Interface edits in an antibody Fv designed against a Flavobacteriaceae IPExxxVDY family protein

Target sequence: MIQFDMCESLIILDQSKNGILTFCNRSKLFQLIFNNLCFELYEWELDAFKEYIHQLDASYWEKQLKHWSQQRKIPISVGKKHFIVLVNKEELIEIKQLLRYEKLQPELIGYHDIDYTFIEN

Starting Fv: VH: EVQLVESGGGLVQPGRSLRLSCTTSGFKFQYWGVSWFRQAPGKGLEWVGFIDTRLFGYTAEYAAFVKGRFTISRDDSRSIAYLQMTSLKPEDTAVYYCSRLDINSGGKEYWGQGTLVTVSS VL: DILMTQTPLSLSVTPGQPASISCKSSQSVVNIFGISLLYWYLQKPGQSPQLLIYEASYRKSGVPERFSGSGSGTDFTLKIRRVEAEDVGVYYCMQLVQDPRTFGQGTKVEIK

Predicted starting complex, target first:
Amino acid sequence: MIQFDMCESLIILDQSKNGILTFCNRSKLFQLIFNNLCFELYEWELDAFKEYIHQLDASYWEKQLKHWSQQRKIPISVGKKHFIVLVNKEELIEIKQLLRYEKLQPELIGYHDIDYTFIEN
Amino acid sequence: EVQLVESGGGLVQPGRSLRLSCTTSGFKFQYWGVSWFRQAPGKGLEWVGFIDTRLFGYTAEYAAFVKGRFTISRDDSRSIAYLQMTSLKPEDTAVYYCSRLDINSGGKEYWGQGTLVTVSS
Amino acid sequence: DILMTQTPLSLSVTPGQPASISCKSSQSVVNIFGISLLYWYLQKPGQSPQLLIYEASYRKSGVPERFSGSGSGTDFTLKIRRVEAEDVGVYYCMQLVQDPRTFGQGTKVEIK
Repeated sequence: MIQFDMCESLIILDQSKNGILTFCNRSKLFQLIFNNLCFELYEWELDAFKEYIHQLDASYWEKQLKHWSQQRKIPISVGKKHFIVLVNKEELIEIKQLLRYEKLQPELIGYHDIDYTFIEN
Repeated sequence: EVQLVESGGGLVQPGRSLRLSCTTSGFKFQYWGVSWFRQAPGKGLEWVGFIDTRLFGYTAEYAAFVKGRFTISRDDSRSIAYLQMTSLKPEDTAVYYCSRLDINSGGKEYWGQGTLVTVSS
Repeated sequence: DILMTQTPLSLSVTPGQPASISCKSSQSVVNIFGISLLYWYLQKPGQSPQLLIYEASYRKSGVPERFSGSGSGTDFTLKIRRVEAEDVGVYYCMQLVQDPRTFGQGTKVEIK
């Protein structure tokens, strides 16, 4: 059961214009929320998703779909077969940035930052 | 350099079993699907099956002529894919290839050199 | 299953002359994005298959410009503008739009 609203120890790992990456120490799930999408991932799923997203070649897809009327031309496969999310190049870059959460160091957040919950996991 | 090397082929009697291995190096194996193909002596190519990554549930697909007899699996920690063949028939005699096809960025495909399986009494 | 039919099955070409291979599918190999998931392979004597053309018309990196693919829907063509000795082998088309993935019967190209 996914309980994003019920996570009492939610940690914000990174945030961007259109998205946020969080971690719930209780469930051990990461949540990547981007526009109207929510990906809820165990750490190994997050690692695999990062690599999958890195392998996507935006220039290739933009060329293949150049005559397609949709603005979002980069397909991301989600779940099992036939579920595809479309993003544009700027959105793909933003997702990649959110997935590099090591940019957020606990000591850079504040002087009463004693929460070690996301470090464990 | 990306490499795939098939092994485990040989002479086997009808009705027996054989396991082929696809040993890989030069890429992060766990993030790539693997296909098996075969080619009977003097004949054309046939797709045998495919196994996806952990992110996509290790889902496997098979050609009808091997379904129920062949099983594709993988060991991501060792970077090896397997083709377990059971109830072997003379018509299964072929060179078996493993391959990594990148359908997400086009054109990045690698094949092994093949291993010969001969099913004969 | 999508049946892939190649013609001709054998082709003997004088060096420097063009060659053309047809591949027809029993149903559309176009995905929801309008991309033809049609692939051309060359298997040189004694070697593993190698990809030449992906998605009907795009050459894999390192493939000479004399190779070109065209077509859409169910009717596809591989052309070799000027056949060279190194082009000898069996050419296969393959569809990737649905499982099981299927190949054409192959077209053997020889120099004469």

The site was largely helical. The heavy chain met target residues from W44 to W61 and from S77 to K81, while the light chain covered target Y60, W61, Q64 and a hydrophobic patch around L65. Numbering is sequential along each chain. All structures and binding effects were computed, not measured. Each mutant was built from and compared with the reference, the best design up to that point.

Mutant 1, heavy-chain Y31R+W32M, replaced CDR-H1 aromatics that lay against target A48 and E51 (the tyrosine) and Q55 (the tryptophan). With these edits in place, predicted binding was weaker than for the reference. No reliable pose emerged, suggesting that a positive charge near target E51 could not make up for the lost rings.

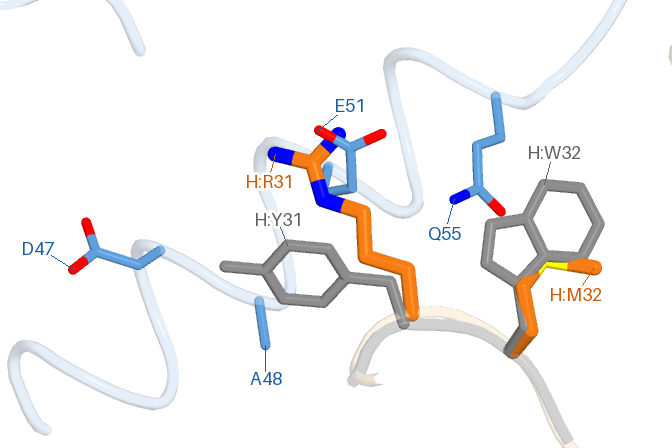
Heavy-chain Y31R+W32M laid onto the reference pose, with old side chains gray, new ones orange and target D47, A48, E51 and Q55 blue. In every panel, a dashed line is a polar contact in that particular model; a bond that most other predictions lack is treated as absent in the text.

Mutant 2, heavy-chain Y31D + light-chain Y58S, changed the same tyrosine and a CDR-L2 tyrosine touching target Q64. This variant was modelled as a weaker binder and could not be placed with confidence. Repulsion from target E51 or lost aromatic packing may have contributed.

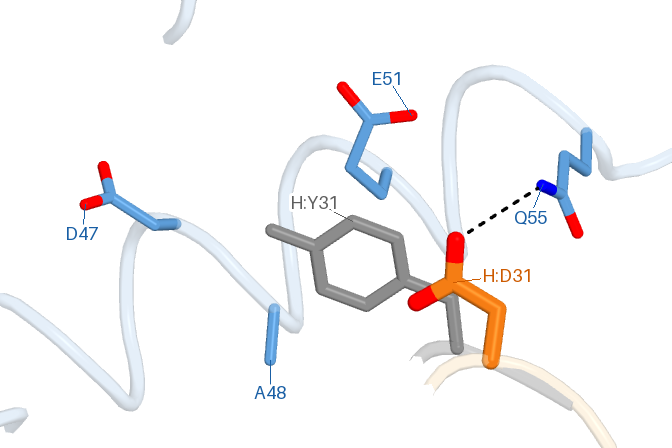
Heavy-chain Y31D with target D47, A48, E51 and Q55.

Mutant 3, heavy-chain R54L+G106F, altered a CDR-H2 arginine resting on target W44 and a CDR-H3 glycine grazing target Y60. The pair weakened predicted binding and left the pose uncertain. Leucine may have suited the tryptophan less well, or phenylalanine may have crowded the loop.

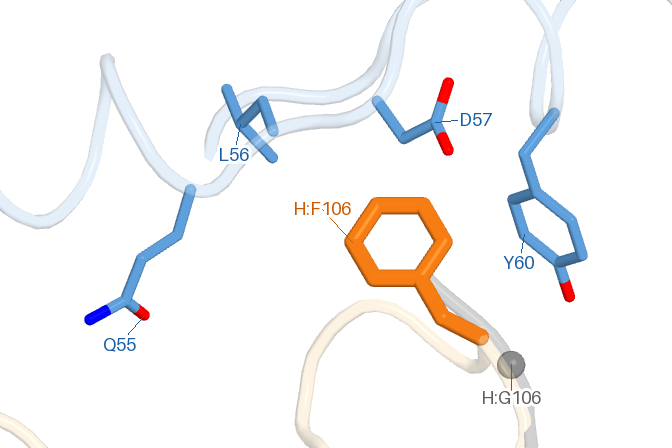
Heavy-chain G106F laid onto the reference pose, with target Q55, L56, D57 and Y60.

Mutant 4 was heavy-chain N104D+S105P in CDR-H3. The asparagine contacted target L56 and made a backbone hydrogen bond to W61, while the serine skimmed target Q55, D57 and Y60. The edits were predicted to make the Fv bind worse. No dependable pose was found; an acid near target D57 or a proline-constrained backbone could have been responsible.

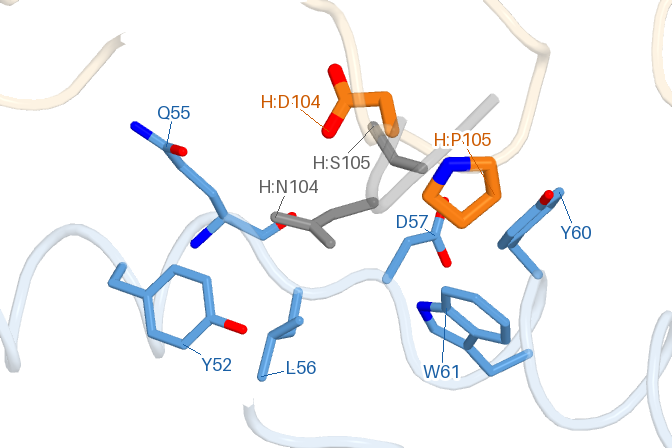
Heavy-chain N104D+S105P laid onto the reference pose, with target L56, D57, Y60 and W61.

Mutant 5, heavy-chain L55M+F56L, changed a CDR-H2 leucine touching target A48 and a phenylalanine touching target S77 and G79. Computed binding held about steady, and the reference was kept. Methionine brushed target L41, W44, E45 and A48, the new leucine retained target G79, and heavy-chain N104 lost its packing against target L56. Both replacements were hydrophobic, which may explain the tolerance.

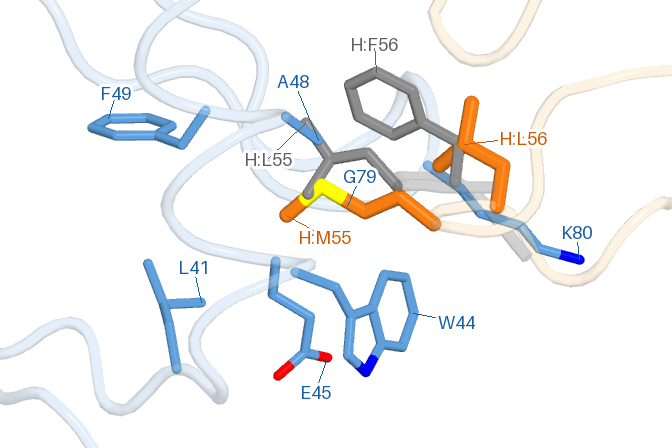
Heavy-chain L55M+F56L with target L41, W44, E45, A48 and G79.

Mutant 6, heavy-chain F56V+N104V, replaced that phenylalanine and the asparagine beside target L56 and W61. This made predicted binding weaker, with no trustworthy pose. Short, branched valine may have lacked reach at the first position or disturbed the loop at the second.

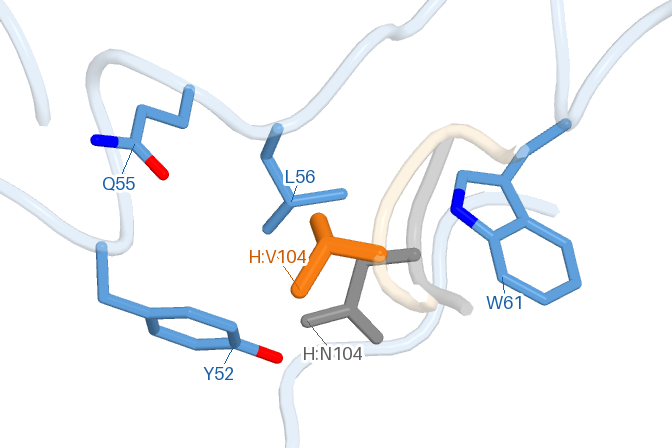
Heavy-chain N104V with target Y52, Q55, L56 and W61.

Mutant 7, heavy-chain W32L + light-chain Y58H, changed the rings against target Q55 and Q64, respectively. With both in place, binding was expected to be weaker. The pose was unresolved, but the smaller side chains plausibly covered these glutamines less well.

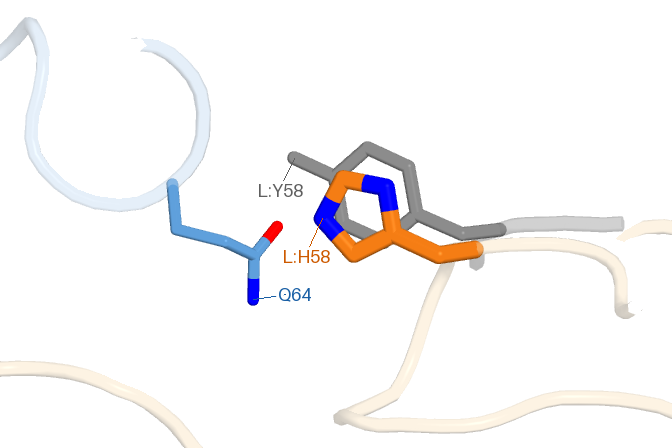
Light-chain Y58H with target Q64.

Mutant 8 was heavy-chain F29L + light-chain I35L. The phenylalanine had no persistent target contact, whereas the CDR-L1 isoleucine touched target W61 and L65. This variant was a stronger predicted binder and became the reference. Light-chain L35 lay against target Q64 and L65, light-chain E55 gained a hydrogen bond to target Q64, and light-chain D99 formed a salt bridge with target K81. Heavy-chain L29 stayed off the interface, and heavy-chain K28 lost its salt bridge to target E51. The light chain may have seated better, though neither edit was tested alone.

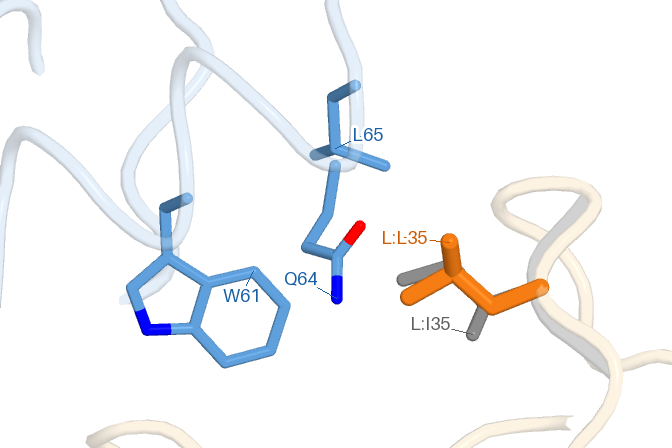
Light-chain I35L with target W61, Q64 and L65.

Mutant 9, heavy-chain T53K + light-chain K60V, changed two residues without consistent target contacts. Modelled binding rose, and both edits were carried forward. The new lysine grazed target Y52 and Q55, while the valine remained out of contact. Heavy-chain Y31 gained a backbone hydrogen bond to target Q55, and the backbones of heavy-chain N104 and target D57 formed another, although heavy-chain F56 lost its packing against target G79. The benefit may have come indirectly, through loop positioning.

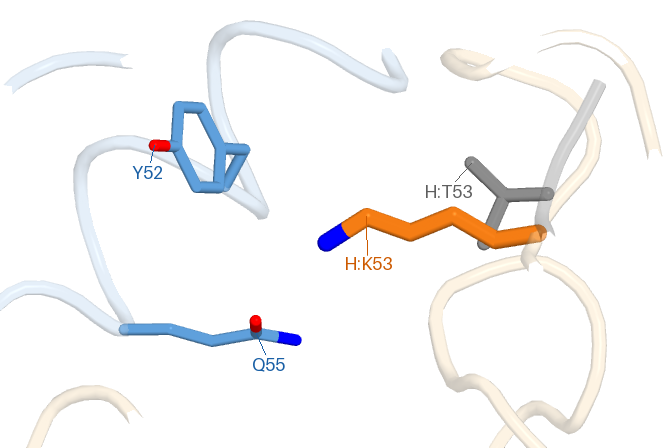
Heavy-chain T53K with target Y52 and Q55.

Mutant 10, heavy-chain Y31K+W32N, replaced the aromatic pair covering target A48, E51 and Q55. It greatly weakened predicted binding, and no convincing pose remained. Polar side chains probably could not reproduce the broad contact of the rings with the helix.

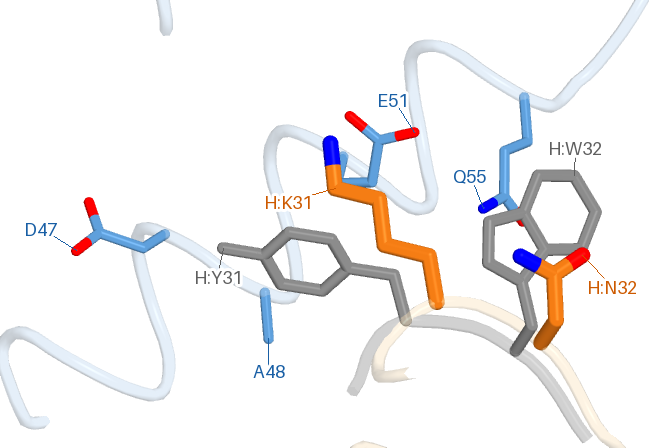
Heavy-chain Y31K+W32N laid onto the reference pose, with target D47, A48, E51 and Q55.

Mutant 11, heavy-chain Q30E+V34L, altered two CDR-H1 residues with no lasting target contact. The edits were computed to make the Fv bind better, and this became the reference. Neither new residue engaged the target, so the contacts did not explain the gain.

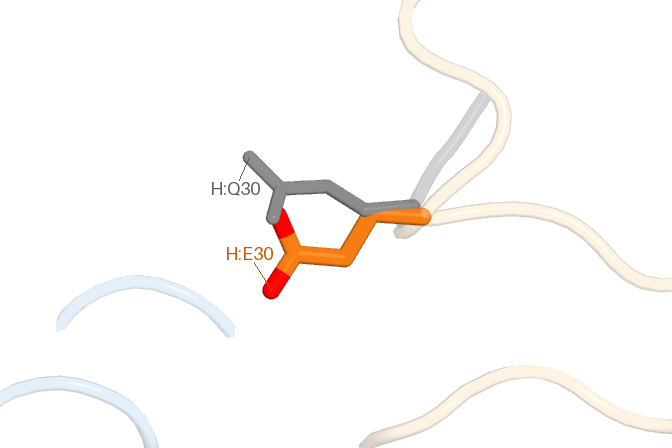
Heavy-chain Q30E, with no target residue near enough to draw.

Mutant 12, heavy-chain K53A + light-chain L35I, removed the lysine skimming target Y52 and Q55 and reverted the leucine against target Q64 and L65. This made modelled binding weaker. Alanine had no stable contact. Isoleucine added target W61, to which heavy-chain N104 regained a backbone hydrogen bond, but light-chain E55 lost its bond to target Q64. That bond had appeared with the leucine in mutant 8, suggesting that leucine favored it.

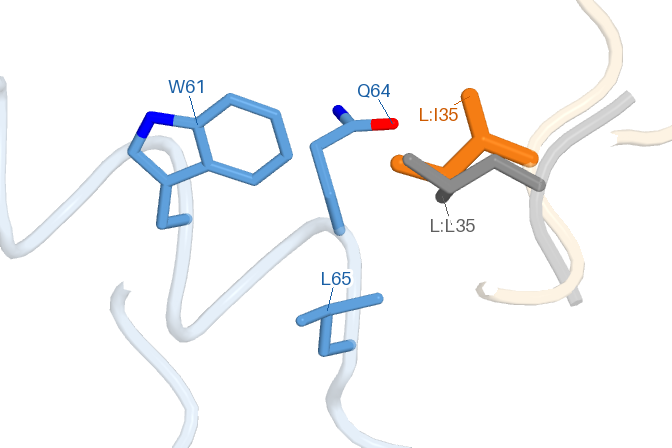
Light-chain L35I with target W61, Q64 and L65.

Mutant 13, light-chain Y54K, changed a framework tyrosine in marginal contact with target Y60. With lysine in place, predicted binding was stronger, and the edit was retained. The lysine also touched target Y60 only lightly, but light-chain Y58 now settled against that ring. Removing a bulky neighbor may have let the two tyrosines meet.

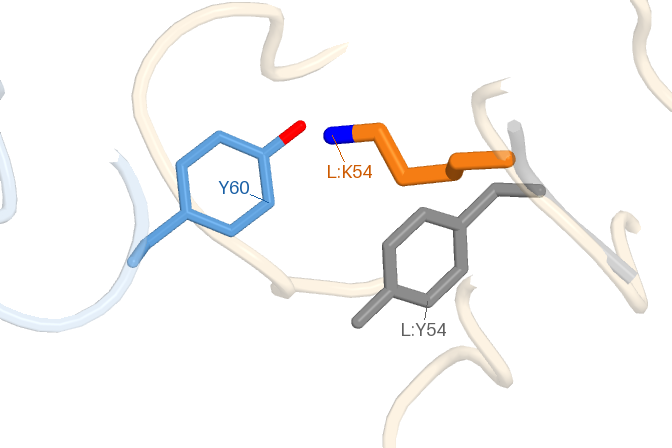
Light-chain Y54K with target Y60.

Mutant 14, heavy-chain Y31Q+S105T, changed the tyrosine on target A48, E51 and Q55 and the serine now resting on target D57. This variant was predicted to be a far weaker binder. Glutamine kept the target E51 and Q55 contacts and added a hydrogen bond to E51, but lost the packing against A48. Threonine retained target D57, and heavy-chain E61 gained a salt bridge to target K81. The added polar contacts apparently could not replace the ring, although threonine may have shared the cost.

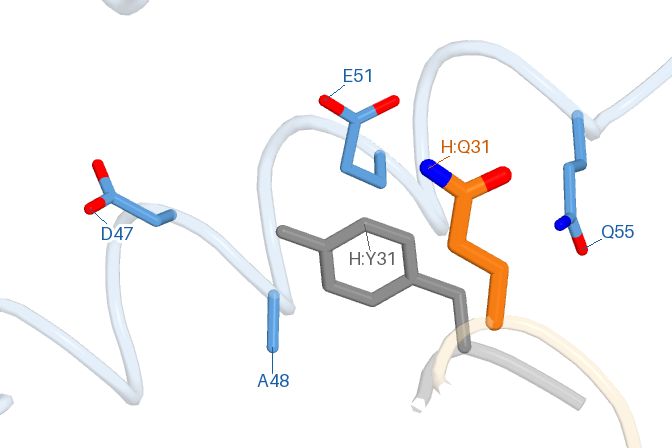
Heavy-chain Y31Q with target D47, A48, E51 and Q55.

Mutant 15, heavy-chain L55N, replaced a leucine by then nestled among target A48, F49 and Y52. Computed binding dropped sharply. Asparagine kept only target A48. Given the earlier tolerance of methionine, this aromatic patch probably required a nonpolar partner.

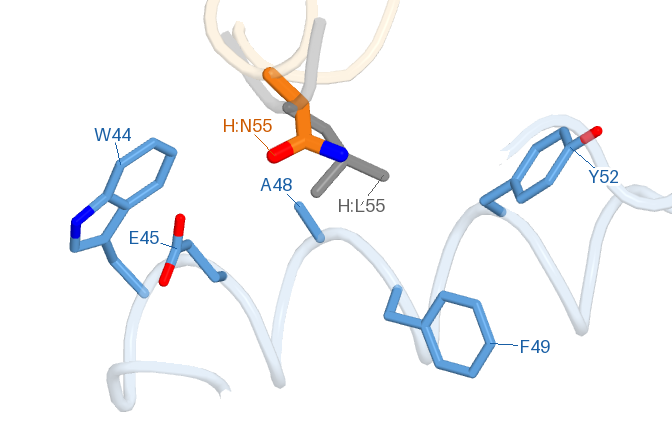
Heavy-chain L55N with target A48, F49 and Y52.

The best design was mutant 13, with predicted binding far stronger than at the start. It carried heavy-chain F29L+Q30E+V34L+T53K and light-chain I35L+Y54K+K60V.

Final Fv: VH: EVQLVESGGGLVQPGRSLRLSCTTSGFKLEYWGLSWFRQAPGKGLEWVGFIDKRLFGYTAEYAAFVKGRFTISRDDSRSIAYLQMTSLKPEDTAVYYCSRLDINSGGKEYWGQGTLVTVSS VL: DILMTQTPLSLSVTPGQPASISCKSSQSVVNIFGLSLLYWYLQKPGQSPQLLIKEASYRVSGVPERFSGSGSGTDFTLKIRRVEAEDVGVYYCMQLVQDPRTFGQGTKVEIK

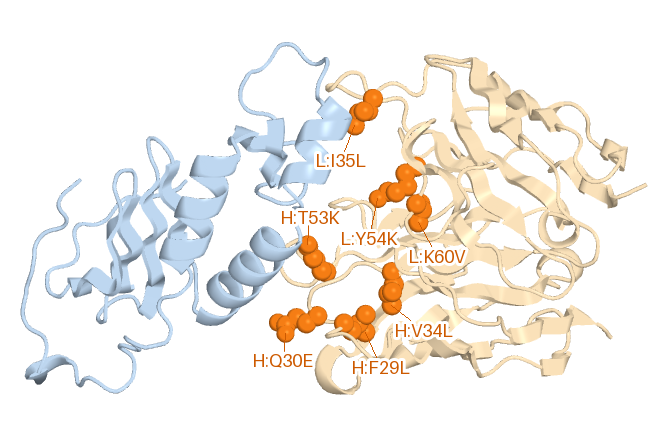
The final complex, with the target pale blue, the binder pale orange and side chains that differ from the start as orange spheres.

Overall, the predictions favored keeping aromatic and hydrophobic contacts while adjusting their surroundings. In the heavy chain, this meant rings at 31 and 32 over target A48, E51 and Q55, and nonpolar side chains at 55 and 56 against target A48, F49, Y52 and S77. Heavy-chain R54 remained on target W44, and heavy-chain N104 and S105 along target L56 and D57. In the light chain, the favored arrangement placed leucine at 35 against target Q64 and L65, glutamate at 55 hydrogen-bonding to target Y60 and Q64, and tyrosine at 58 across target Y60, K63 and Q64, with lysine at 54 nearby. Light-chain F33, never edited, covered target L65, W68, P75, I84 and L86. The predictions disfavored a polar residue at heavy-chain 55 and, on the evidence of paired edits only, trading interface rings for smaller or charged side chains or altering heavy-chain 104 to 106.